User: The target, a DUF4404 family protein from Actinomadura: MTQNQQINAGPPREVEEALARVERLLDAHAGDLDEPGRARRDLADVREEADSDDPDTERMEGALTRLGRRVTGVAVLAEAVHALGTAIGVGG
The starting nanobody, also numbered sequentially: QVQLVESGGGLVQPRGSLRLSCAASGFTFVFFTVSWYRQAPGKEREMVSTIRPLGGGTNYSDSVKGRFTISRDNAKNTVYLHMNSLKPEDTAVYYCNAEGVSPDPWGQGTQVTVSS

Structure prediction before any mutation:
Amino acid sequence: MTQNQQINAGPPREVEEALARVERLLDAHAGDLDEPGRARRDLADVREEADSDDPDTERMEGALTRLGRRVTGVAVLAEAVHALGTAIGVGG
Amino acid sequence: QVQLVESGGGLVQPRGSLRLSCAASGFTFVFFTVSWYRQAPGKEREMVSTIRPLGGGTNYSDSVKGRFTISRDNAKNTVYLHMNSLKPEDTAVYYCNAEGVSPDPWGQGTQVTVSS
């Protein structure tokens, strides 16, 4: 049962799963977006803060809001982004 | 296509209540500031209430504070305006709007008439 758990850096499992889902869906639906490169940058900003030892909640909420607006026309992706916000604790 | 549809208006007695709905399609409300406005005959459209993206909170005009409540149901992609203690001066066409959506969507409005 012993595992090396000393270097389990990164976000809680729920947040990591939500991030990974958005990343997969963004790749799958990039062709449906006006500015997929900017959406990827906003998602990277969310992941950067989520992986940080001292996350900036305001920066993360801003990046989530920008990302959500960019993907709002693709329902499954918008739902995934909202779920990510809920997992992080900034989505209502 | 981006669309807003208001509903729930009607004729109500003073001190009565109504719930207005603003249903969105083509975009997801939770990422946008959504506002209710109203326009009475011969007057300019005025802001009534606002709900900010995600958990950013709500705001109300002084004329409706304490009587109206804005809320969001994300599962239904719908914003509500709960109107209590209605007065004749609340008579107007009520519109919802989402800021930052392109093109800027407005609904067609729903008529609220408060009379004895």
Where do they meet?

Expert: The nanobody's CDR1, CDR2 and framework residue N74 meet target helices between T57 and H82, plus the G89–G92 tail. All structures and binding effects here are computed, not measured.

User: In the first round, which way does affinity move with G55R? G55, in CDR2, only grazes target E61.

Expert: Sharply upward, in the prediction. R55 packs against target G89 and V90 and hydrogen-bonds to their backbones, while its own backbone bonds to E61. It probably helps tie the tail down. This becomes the best design so far, the reference for subsequent mutations.

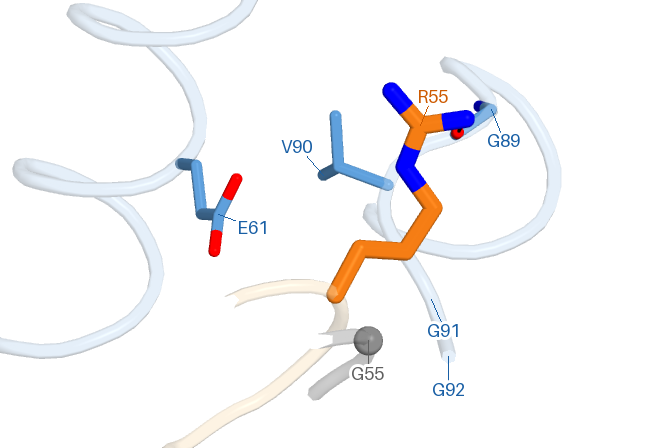
G55R near target E61 and G89–G92, with the old residue gray, the new orange and the target blue. These views use one predicted model apiece and draw its polar contacts as dashes; a bond that most other predictions lack is treated as absent in the text.

User: What is expected of F31T? F31, in CDR1, rests on target G68, V81 and H82, its backbone bonding to R69.

Expert: Binding is likely much impaired. No reliable pose emerges; threonine is probably too small to replace the ring.

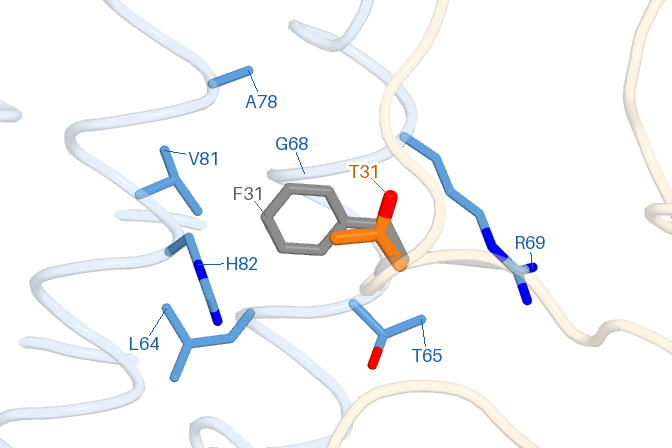
F31T overlaid on the earlier pose, near target G68, V81 and H82.

User: What does F31W do at that spot?

Expert: It greatly loosens the predicted interaction, leaving no dependable pose. The double ring may be too large.

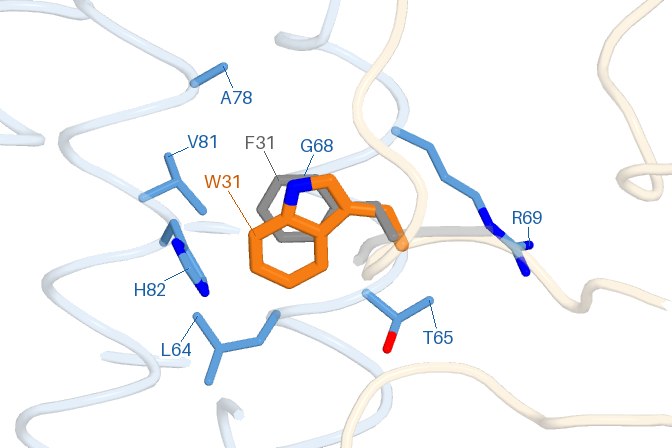
F31W near target G68, V81 and H82.

User: What would F31Y do to binding strength?

Expert: Probably weaken it severely, again without a trustworthy pose. Even an added hydroxyl seems unwelcome, suggesting a snug, nonpolar fit. F31 stays.

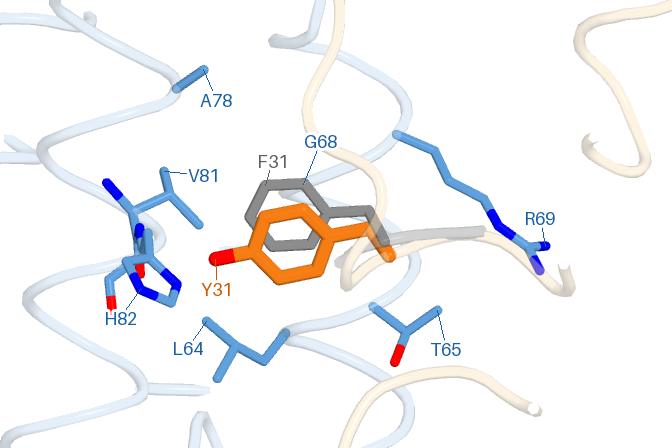
F31Y near target G68, V81 and H82.

User: Which way does L54I move affinity? L54, in CDR2, contacts target E61, L64, V90 and G91.

Expert: Far downward, by prediction, with no settled pose. Isoleucine is equally greasy but branches nearer the backbone, so shape probably matters.

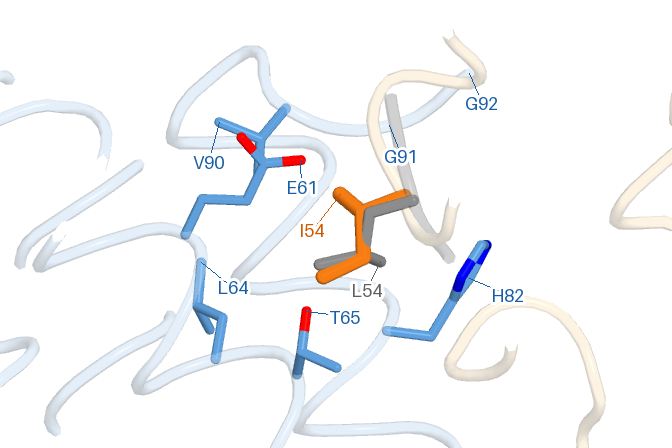
L54I near target E61, L64 and V90.

User: What is the outlook for T28N? T28, in CDR1, bonds through its backbone to target T72.

Expert: Likely far worse binding. The complex is not reliably placed; the longer polar side chain may disturb this close approach.

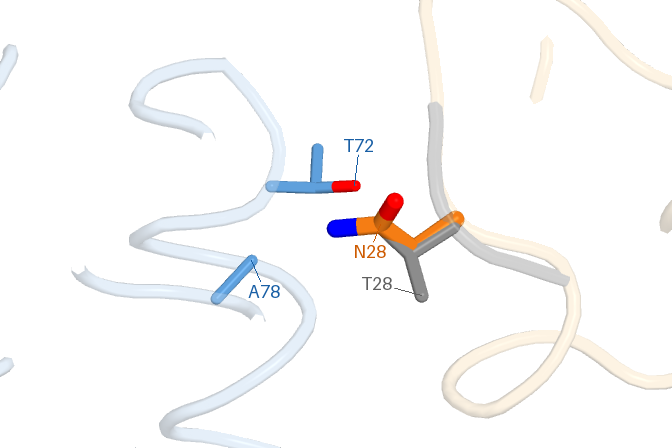
T28N overlaid on the earlier pose, near target T72 and A78.

User: What does G26D do? G26, in CDR1, just brushes target T72.

Expert: Nothing notable; the predicted interaction holds. Aspartate also hardly reaches T72, so its charge probably finds no partner. G26 stays.

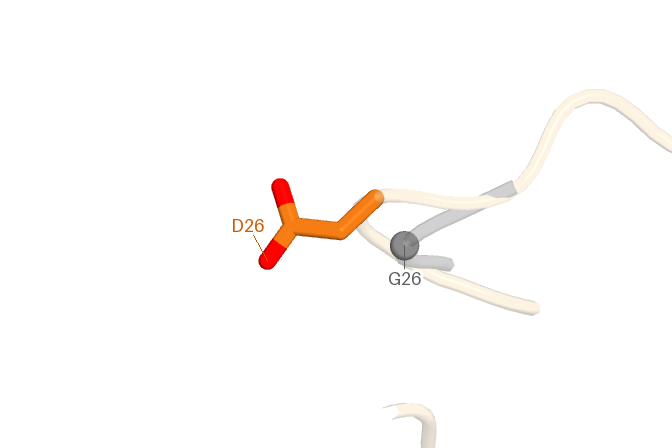
G26D, with no target residue close enough to draw.

User: How would R55Y affect binding? R55 engages target E61, G89 and V90.

Expert: Probably weaken it. Tyrosine lies along target G89–G92, but position 55's hydrogen bonds disappear, as does one from nanobody G56 to E61. The bulky ring may shift the loop, so R55 stays.

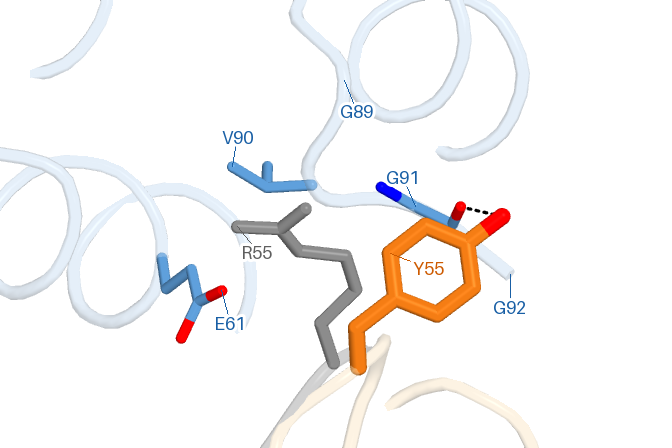
R55Y near target E61 and G89–G92.

User: Where does affinity go with F32Y? F32, in CDR1, leans on target R69 and T72.

Expert: Steeply downward, as modelled. No credible pose remains, perhaps because the hydroxyl lacks room or a partner.

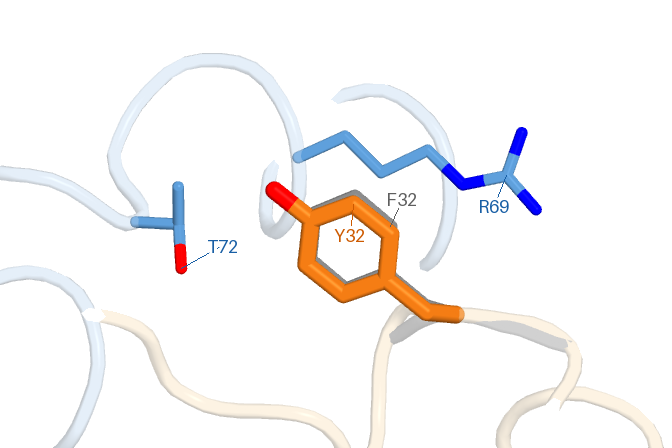
F32Y overlaid on the earlier pose, near target R69 and T72.

User: What is the forecast for G56F? G56, in CDR2, makes that backbone bond to target E61.

Expert: Likely much poorer binding, with no reliable pose. A ring may crowd the helix, or the turn may need glycine's flexibility.

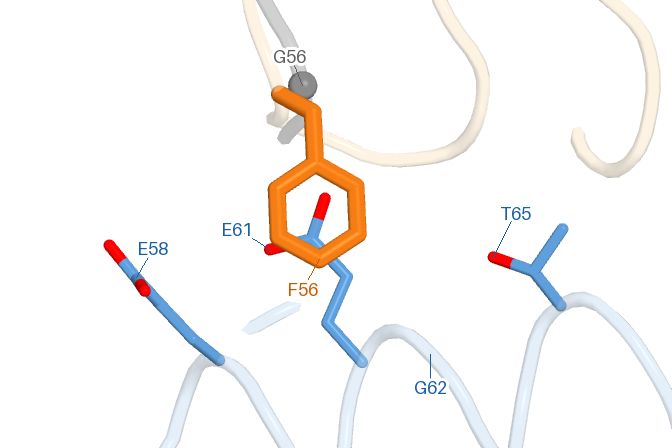
G56F overlaid on the earlier pose, near target E58, E61 and T65.

User: What does L54P do, replacing the leucine against target L64 and V90?

Expert: It loosens the predicted interaction drastically, and the pose becomes uncertain. Proline probably cannot match leucine's reach and may distort the loop.

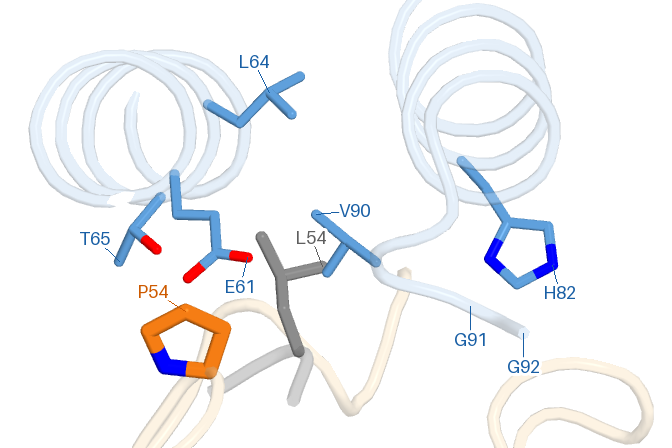
L54P near target E61, L64 and V90.

User: What would T28A do, given T28's backbone bond to target T72?

Expert: Probably strengthen binding. The bond persists, and nanobody F27 now packs on T72. A smaller side chain may let CDR1 settle closer. T28A is carried forward.

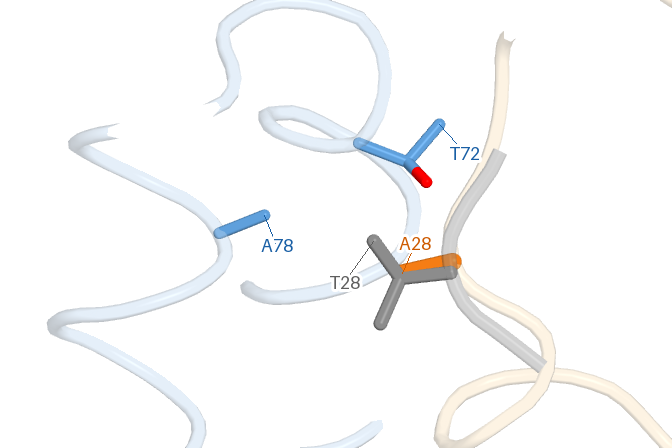
T28A near target T72 and A78.

User: Which way does F29L move affinity? F29, in CDR1, has no lasting target contact.

Expert: Upward, the prediction says. Leucine has none either, so contacts don't explain the gain. F29L is kept.

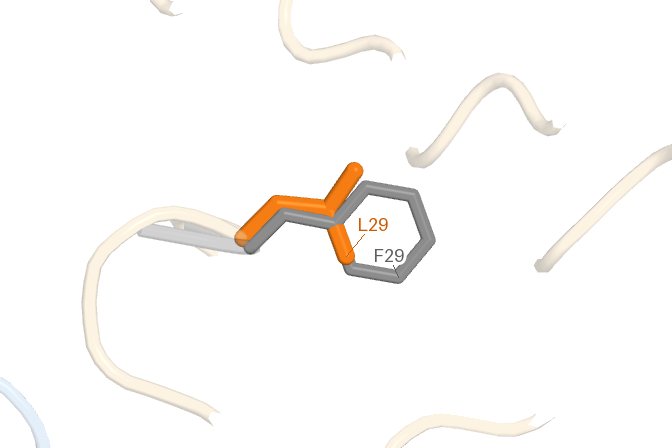
F29L, with no target residue close enough to draw.

User: How should V30T fare? V30, in CDR1, rests on target H82.

Expert: Binding is likely impaired. Threonine still touches H82, while the contact with target G91 passes from nanobody L54 to R55. Swapping a methyl for a hydroxyl probably makes the packing less favorable. V30 stays.

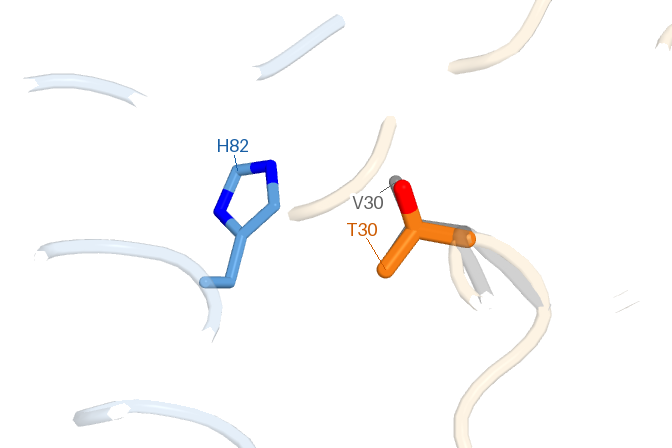
V30T beside target H82.

User: What does R55L do? R55 now hydrogen-bonds to target E61 and G89 and packs on V90 and G92.

Expert: Little; the predicted interaction holds. Leucine keeps the packing without those bonds, suggesting that a non-aromatic side chain reaching the tail matters more than charge. R55 stays.

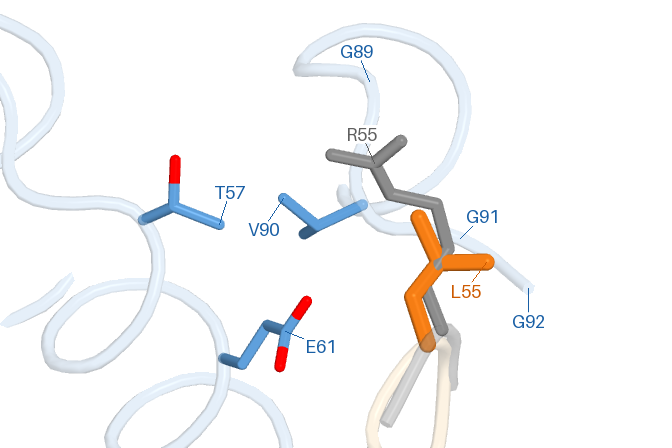
R55L near target E61, V90 and G92.

User: What would A28G do to binding? A28 retains the backbone bond to target T72.

Expert: Probably weaken it greatly. The bond goes and glycine only skims target H82. Nanobody V30 leaves H82, F32 leaves T72, and F31 shifts from A78 toward L64 and T65, while G26 bonds to target G73. Added flexibility seemingly lets CDR1 slip. A28 stays.

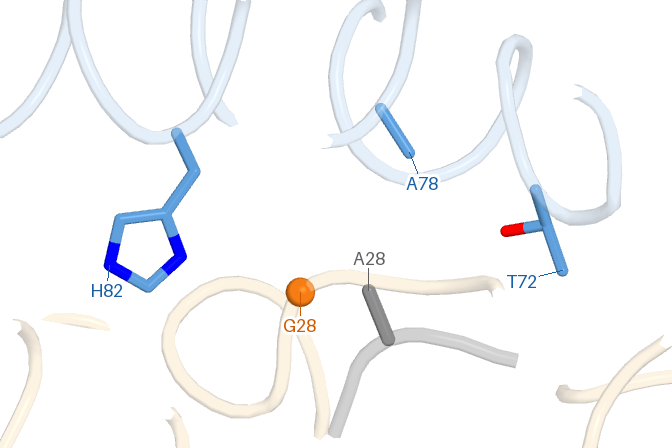
A28G near target T72, A78 and H82.

User: Where does affinity go with G57S? G57, in CDR2, makes no consistent target contact.

Expert: Upward, as computed. Serine makes none either, but nanobody R55 trades its bond to target G89 for packing and a salt bridge with E61. Serine may steady the loop in that arrangement. G57S is kept.

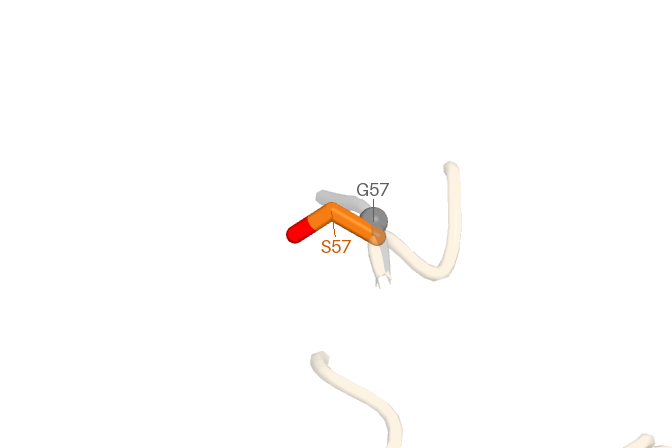
G57S, with no target residue close enough to draw.

User: What is expected of L54S? L54 now touches target E61, L64 and V90.

Expert: Binding is likely far worse, with no convincing pose. Small, polar serine probably leaves the hydrophobic patch uncovered. L54 stays.

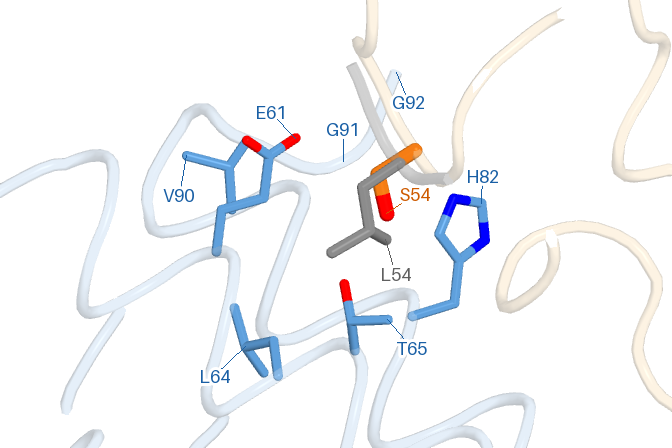
L54S overlaid on the earlier pose, near target E61, L64 and V90.

User: Which design is best overall?

Expert: T28A/F29L/G55R/G57S, with a confidently modelled interface and far better predicted binding than the start: QVQLVESGGGLVQPRGSLRLSCAASGFALVFFTVSWYRQAPGKEREMVSTIRPLRGSTNYSDSVKGRFTISRDNAKNTVYLHMNSLKPEDTAVYYCNAEGVSPDPWGQGTQVTVSS

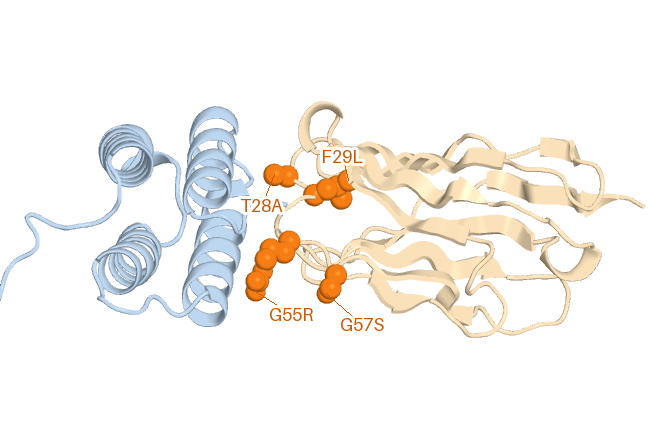
The final complex, target pale blue and nanobody pale orange, with changed side chains as orange spheres.

User: What does this target want from a binder?

Expert: The predictions favor closely fitted hydrophobic side chains: F31 against target G68, A78, V81 and H82, F32 against R69 and T72, L54 against L64 and V90, and valine at 30 against H82. Position 28 does best with alanine, small but less flexible than glycine, its backbone bonded to target T72.

At nanobody position 55, arginine or leucine reaches the target's tail, and arginine can also pair with E61. Leucine at 29 and serine at 57 appear to help indirectly. Nanobody P53 and N74 also make contacts but are untested.

The predictions argue against added hydroxyls at 30–32, resizing F31, reshaping L54, asparagine or glycine at 28, and aromatic rings at 55 or 56.